# Mutating a minibinder against a Tessaracoccus HPt domain-containing protein

Target sequence: MRASFSGGETADIDQFVAERRERVATTAISELRAAEAAELPALLHRLAGKLDSFGLPMAGEAVRELLGDLPGEASELSRRAHRIAALLSSEVAS

Starting binder sequence: SSSFEEIAKAVERYIEKVEELLKSVIEQYEEEDEDEEDEEEEERYRLYVYFLRMALFVLKTLLKAIKRGEADEEFVEDMLELAGLILKKALKVA

Here is the predicted structure of the unmutated complex.
Amino acid sequence: MRASFSGGETADIDQFVAERRERVATTAISELRAAEAAELPALLHRLAGKLDSFGLPMAGEAVRELLGDLPGEASELSRRAHRIAALLSSEVAS
Amino acid sequence: SSSFEEIAKAVERYIEKVEELLKSVIEQYEEEDEDEEDEEEEERYRLYVYFLRMALFVLKTLLKAIKRGEADEEFVEDMLELAGLILKKALKVA
Repeated sequence: MRASFSGGETADIDQFVAERRERVATTAISELRAAEAAELPALLHRLAGKLDSFGLPMAGEAVRELLGDLPGEASELSRRAHRIAALLSSEVAS
Repeated sequence: SSSFEEIAKAVERYIEKVEELLKSVIEQYEEEDEDEEDEEEEERYRLYVYFLRMALFVLKTLLKAIKRGEADEEFVEDMLELAGLILKKALKVA
């Protein structure tokens, strides 16, 4: 994708994405912390594209990595999901 | 309530229309003598193509997520709003 044009032509698009980035991150953090291990495959599949689309690629990559390691032991999957939530908290703050 | 299948069909139709428009616009520009265009017209062309390509990326990302069962209602709504905003920008430039 080409770099955005200077001069504000994409400003309202950028603002839309930034506003949704905050909501997407907040919701995803809550979902990752609350999810049972059985819920994680479906949740992670939904999150991967959403995080990439709204400017959270580090969390998106972590989600894809965990997806590639499924299936797994329930307590370990939950622990890894909580670490993604922490990563996401850090990424959205930047 | 409408199913994601109906939304996917509508998205496919929009992708086809935008692709046809993009092809037509590019073909017209390539057939014109560059010496006959001023800088303002060239900038409008570049912005138009840029926005059309951006809208295509958003719509194709959404379609892929729907087909994989990886979209929720909120994501569908956000991506459609984003695509609509981008296409509205394209029409104002055209």

The target is an HPt domain-containing protein from Tessaracoccus, possibly a single domain of it. Helices 2 and 3 of the 94-residue binder lie across the target's N-terminal loop and a hydrophobic patch formed by target I13, F16, V17 and F54. Target R20, R23, R46 and K50 provide positive charge nearby.

All structures and binding effects here are computed, and none is measured. Each candidate is compared with the parent sequence, the best design up to that point. Mutations are always in the binder, and target residues are labelled as such.

## L47->R + V49->Q + E70->S + D72->V

For this variant, the interface is predicted to bind far worse. V72 still touches target R46 but loses the salt bridges that D72 makes to target R46 and K50, and S70 gives up the hydrogen bond to target H45. R47 gains a salt bridge to target E9, apparently too little to compensate.

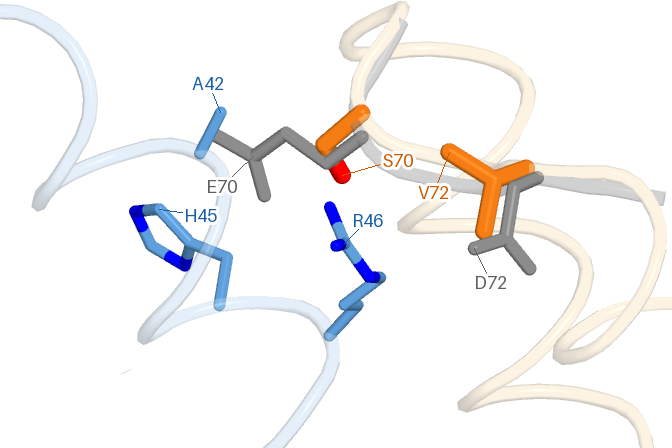
E70->S + D72->V near target A42, H45 and R46, with the old binder laid onto the new pose, old side chains gray, new ones orange and target residues blue. Dashes in these pictures mark polar contacts in a single prediction; the text goes by what most predictions agree on, which may be fewer bonds.

## R46->Q + Y50->W + F75->Q + D78->R

This candidate is a much weaker predicted hit than the parent sequence. It has no reliable modelled placement, so only the old contacts offer clues. F75 rests on target K50, S53 and F54, and D78 pairs with target R20 and R23, which would probably repel an arginine.

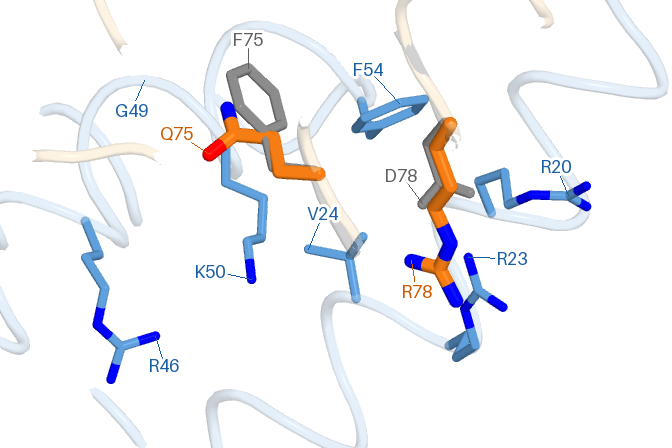
D78->R + F75->Q overlaid on the parent's pose, near target R20, R23, K50 and F54.

## Y50->E + E70->W + D72->P + E81->A

Against the target, these mutations make for a far worse binder in the prediction, with an uncertain docking position. They remove acids that pair with target R46 and K50 (D72) and target R20 (E81). Y50->E also puts a charge where a ring lies against target F5.

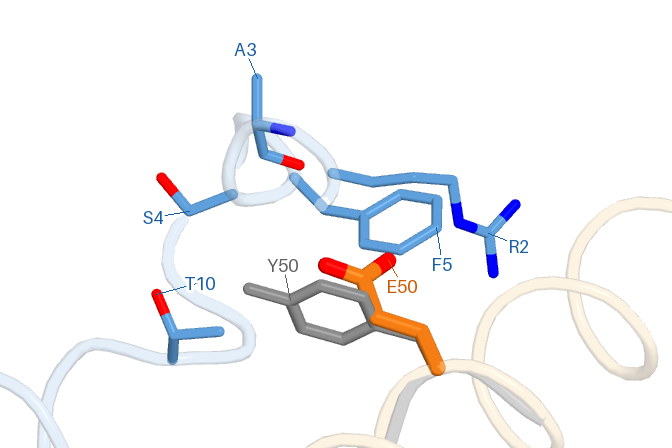
Y50->E overlaid on the parent's pose, near target R2, F5 and T10.

## R46->L + L47->V + E74->D + D78->S

With this variant, binding is expected to fall sharply, and no dependable complex emerges. Serine cannot replace the charge D78 offers to target R20 and R23, and the shorter D74 may not reach target R23. Binder R46 and L47, which both cover target F5, change as well.

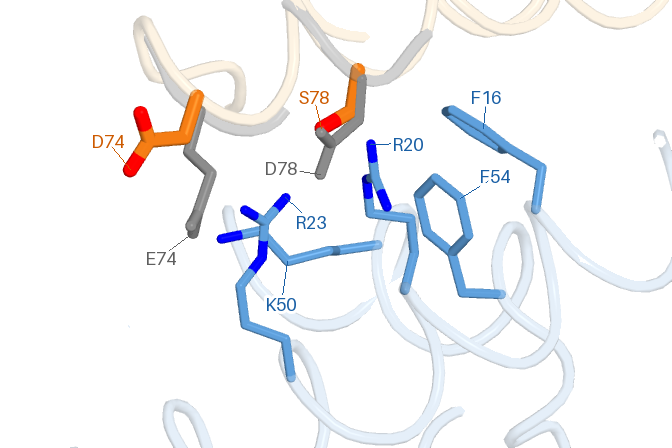
D78->S + E74->D overlaid on the parent's pose, near target R20, R23 and F54.

## Y50->H + D78->W + L85->Y + K89->R

These mutations probably impair predicted binding severely. W78 spreads over target F16, V17, R20 and F54, and Y85 adds a hydrogen bond to target D12. However, the salt bridges from position 78 disappear, H50 loses target R2, and binder D72 no longer pairs with target R46. The added bulk seems a poor trade for these interactions.

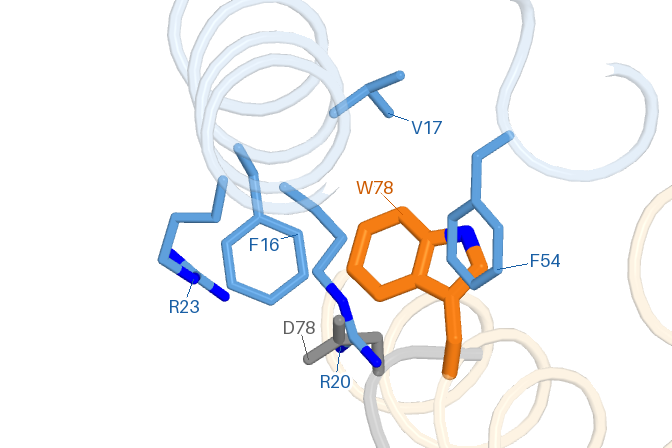
D78->W beside target F16, V17, R20, R23 and F54.

## E70->Q + E74->V + L82->Q

This set makes the binder bind much worse in the model, which cannot settle on a pose. L82 normally sits against target F16 and V17, a greasy surface likely to suit a polar amide poorly. V74 also cannot form the salt bridge that E74 makes to target R23.

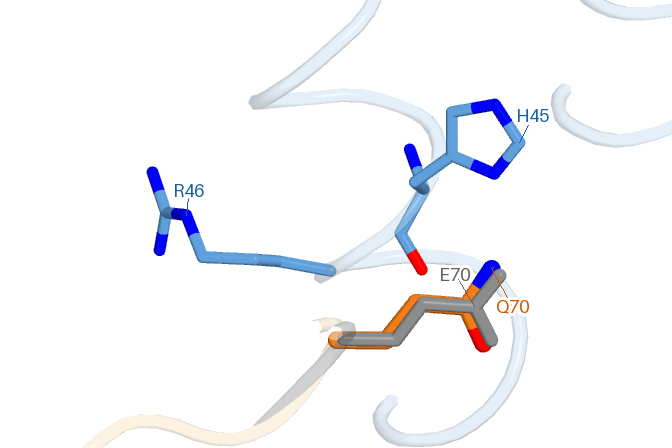
E70->Q overlaid on the parent's pose, near target H45 and R46.

## V49->A + F51->Y + F57->Y + F75->D

The interface of this variant is predicted to be far weaker. D75 forms salt bridges with target R46 and K50 but abandons the contact F75 has with target S53 and F54. The binder shifts, and D72 loses target K50. New hydrogen bonds from Y51 to the target E9 backbone and from Y57 to target D52 do not rescue it.

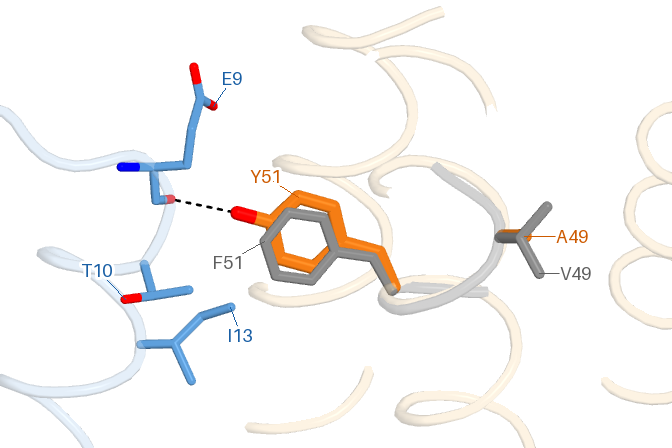
F51->Y + V49->A near target E9, T10 and I13, with the old binder laid onto the new pose.

## E43->H + R53->Q + L85->M

This candidate is predicted to be a hit comparable to the parent sequence. H43 leans on target F5, which E43 only grazes. M85 keeps target D12 and F16 but loses target I13, which binder K89 picks up. Position 53 makes no lasting contact either way. The parent sequence is retained.

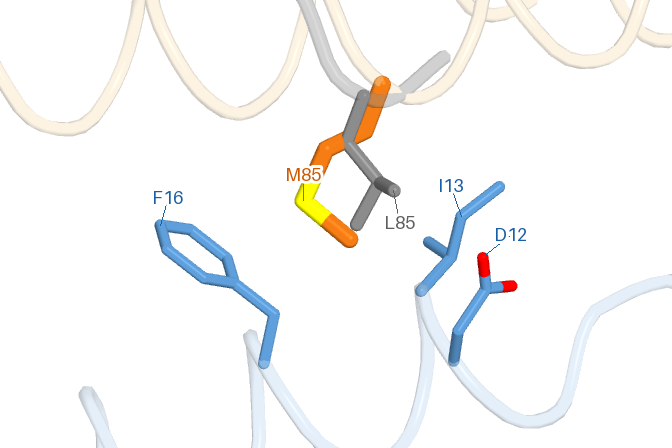
L85->M beside target D12, I13 and F16.

## E43->L + V49->Y + D78->W + I86->W

These mutations make for a much worse predicted binder. L43 reaches target F5, but W78 again exchanges salt bridges to target R20 and R23 for hydrophobic contact. W86 extends to target T10 while binder F51 loses target T10 and I13, suggesting that the larger ring crowds it out.

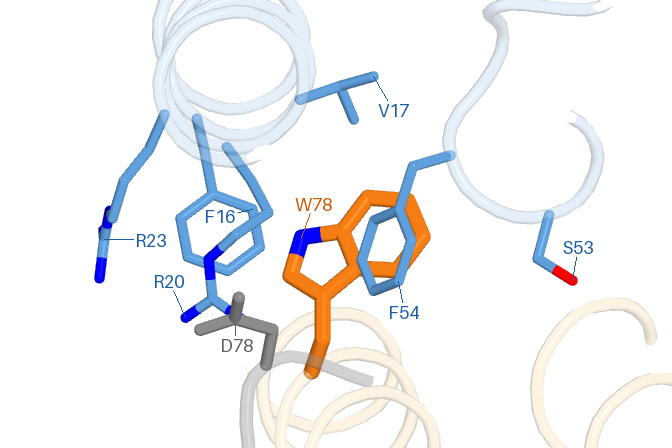
D78->W with target F16, V17, R20, R23, S53 and F54.

## F51->I + E74->W + K89->R

Binding is expected to decrease relative to the parent sequence. W74 touches target R23 without the former salt bridge, and R89 loses the pairing K89 has with target D12. I51 keeps only target T10, and binder D72 separates from target K50. Lost charge pairs are a plausible cause.

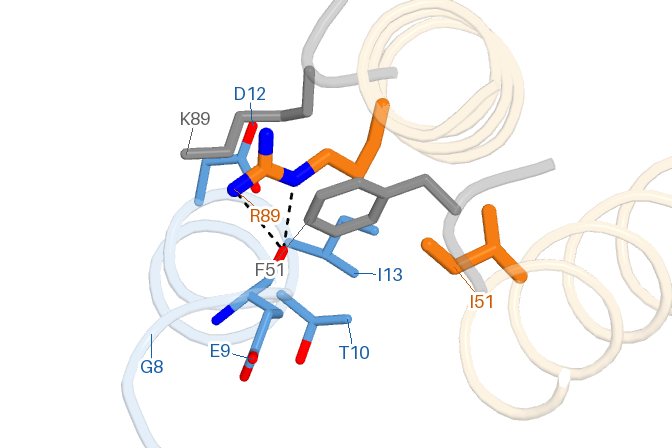
K89->R + F51->I near target E9, T10, D12 and I13.

## T61->K + A65->W + F75->Y

These mutations probably improve binding, by the prediction. Y75 keeps the ring contacts with target K50, S53 and F54, adds target G49, and hydrogen-bonds to target S53. W65 covers target A48, G49 and D52, where alanine makes no lasting contact. K61 forms a salt bridge with target D52, although binder E74 loses its own with target R23.

The gain may come from extending the interface while preserving the ring at 75, but the contributions cannot be separated. This candidate becomes the parent sequence.

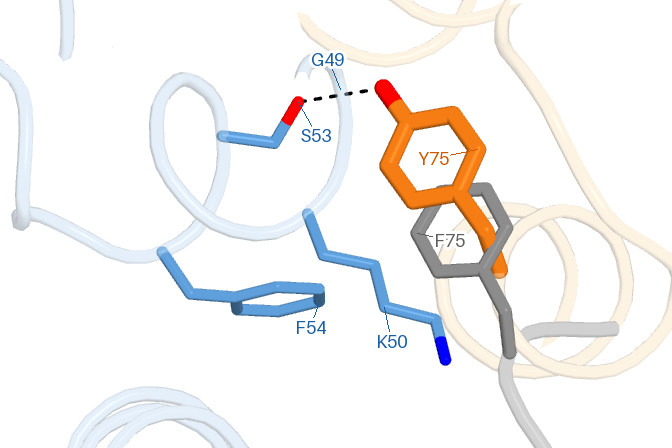
F75->Y beside target G49, K50, S53 and F54.

## E43->Y + F51->V + M54->R + L56->I

In the model, this set makes the binder bind the target better. Y43 lies on target F5 and E9, and R54 exchanges methionine's contact with target I13 for a salt bridge to target D14. The small V51 only brushes target T10, perhaps leaving room for binder Y50, which now reaches target M1 and T10. I56 stays out of the interface, and binder K89 loses target D12. All four mutations are carried forward in the new parent sequence.

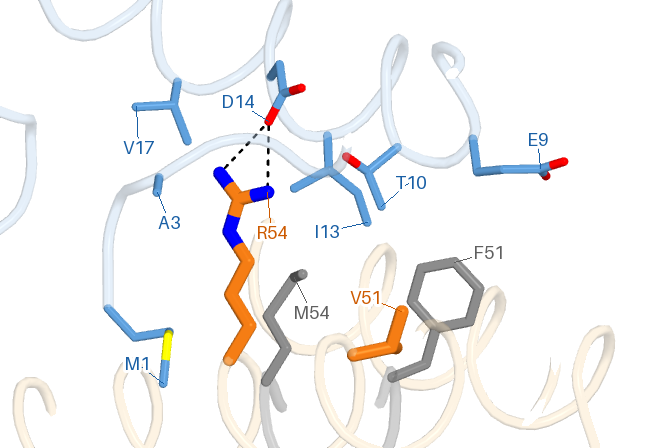
M54->R + F51->V near target M1, T10, I13 and D14.

## R54->K + D72->N + E74->D

For this variant, the interface is predicted to bind far worse, and its geometry is unresolved. The mutations look conservative, but each alters a salt bridge: R54 with target D14, and D72 and E74 now with target K50. Neutralizing one acid and shortening the other may undo that cluster.

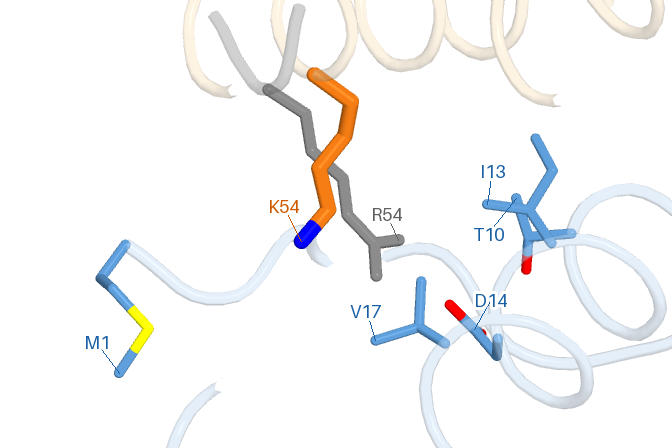
R54->K near target T10, I13 and D14.

## E16->A + V51->F + E70->S

This candidate scores as a predicted hit level with the parent sequence, which stays in place. F51 regains target T10 and I13, while binder Y50 loses a hydrogen bond to the target A3 backbone. S70 bonds to the backbone of target H45, and position 16 is away from the interface. Neither V51 nor E70 appears essential.

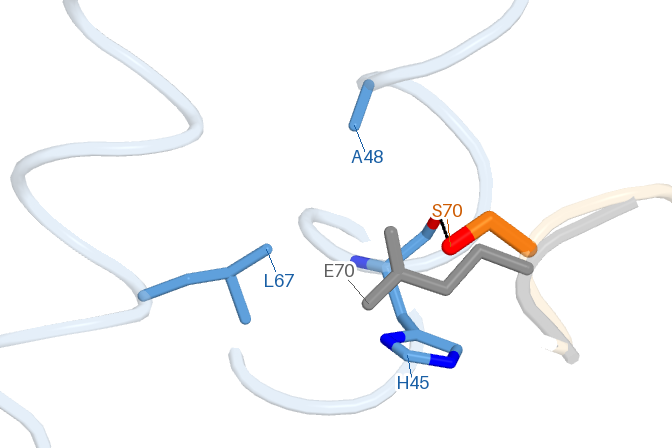
E70->S near target H45, A48 and L67.

## K64->Q + E74->Q + L82->D + I86->V

These mutations make for a far poorer predicted binder, with no trustworthy pose. D82 would bury a charge against target F16 and V17, which is usually costly. V86 offers less surface to target I13, and Q74 lacks the charge that pairs with target K50.

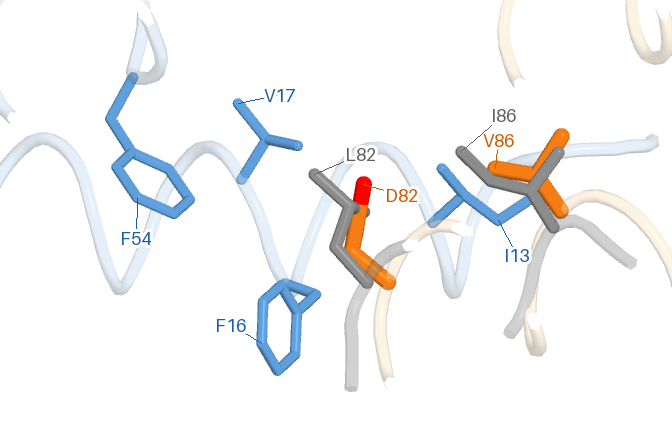
L82->D + I86->V overlaid on the parent's pose, near target I13, F16, V17 and F54.

## Y43->L + R46->E + E81->N + L85->G

Binding is expected to drop steeply, and the binder's position is uncertain. In the parent sequence, binder Y43 and R46 cover target F5, while E81 and L85 cover target F16. Both aromatic contacts are probably disturbed, and glycine may also destabilize helix 3.

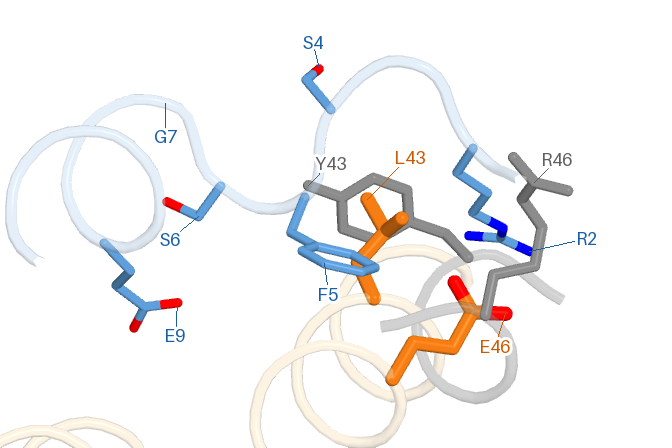
Y43->L + R46->E near target R2, F5 and E9.

## Y14->E + R54->L + K61->I

These mutations probably make little difference to predicted binding. L54 trades the salt bridge to target D14 for contact with target I13, and I61 loses target D52 and only skims target S53. Position 14 makes no lasting contact. The salt bridges from 54 and 61 therefore seem dispensable here, though the contacts do not show what offsets their loss. The parent sequence is kept.

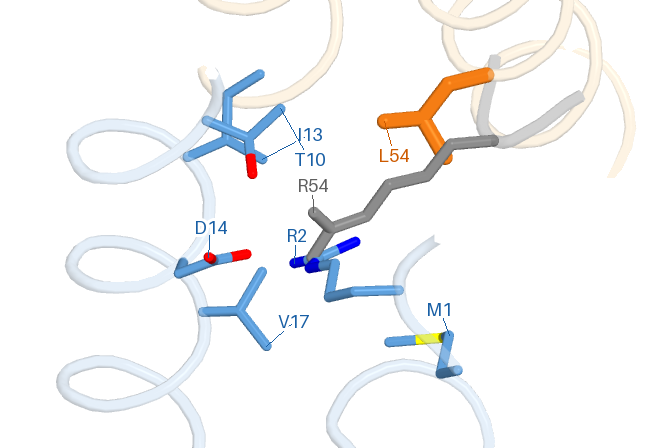
R54->L near target M1, T10, I13 and D14.

## L47->I + L85->Q + K89->R

This set makes the binder bind much worse in the model, without a well-defined complex. Q85 puts a polar group where leucine meets target F16. The branched I47 may fit target F5 and E9 less well, and R89 alters a lysine that now pairs with target E9.

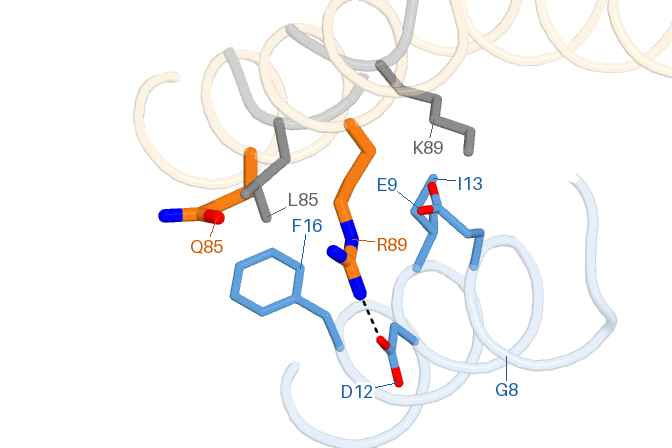
K89->R + L85->Q near target E9, D12, I13 and F16.

## The best design

The best design carries T61->K + A65->W + F75->Y together with E43->Y + F51->V + M54->R + L56->I. It is predicted to bind better than the starting binder, and its interface is modelled with confidence.

Final binder sequence: SSSFEEIAKAVERYIEKVEELLKSVIEQYEEEDEDEEDEEEEYRYRLYVYVLRRAIFVLKKLLKWIKRGEADEEYVEDMLELAGLILKKALKVA

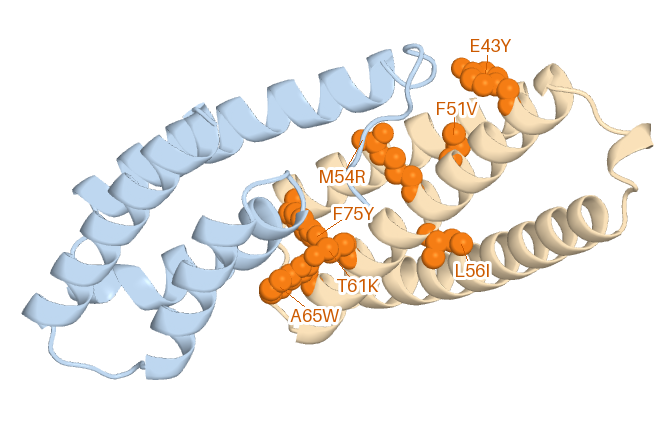
The whole final complex, with the target pale blue, the binder pale orange and side chains that differ from the start as orange spheres.

## What the target wants

Mutations always come in groups here, so preferences at single positions are inferences.

The predictions favor nonpolar binder side chains on the target's hydrophobic patch: M79 on target F54, L82 on target F16 and V17, L85 (or methionine) on target F16, and I86 on target I13. They also favor an aromatic ring at 75, with tyrosine adding a hydrogen bond to target S53, and W65 over target A48, G49 and D52. At the target's N-terminal loop, binder Y43, R46, L47 and Y50 surround target F5.

Around this core, the predictions favor acids facing the target's bases, with binder D72 and E74 at target K50 and D78 at target R20. Binder K89 pairs with target E9. Every candidate that changes one of these four has weaker predicted binding. Positions 51, 54, 61 and 70 tolerate at least some substitutions.

The predictions argue against polar residues at 82, glutamine or glycine at 85, losing the ring at 75, and exchanging the acids at 72, 74 or 78 for hydrophobic side chains, even when those add contact.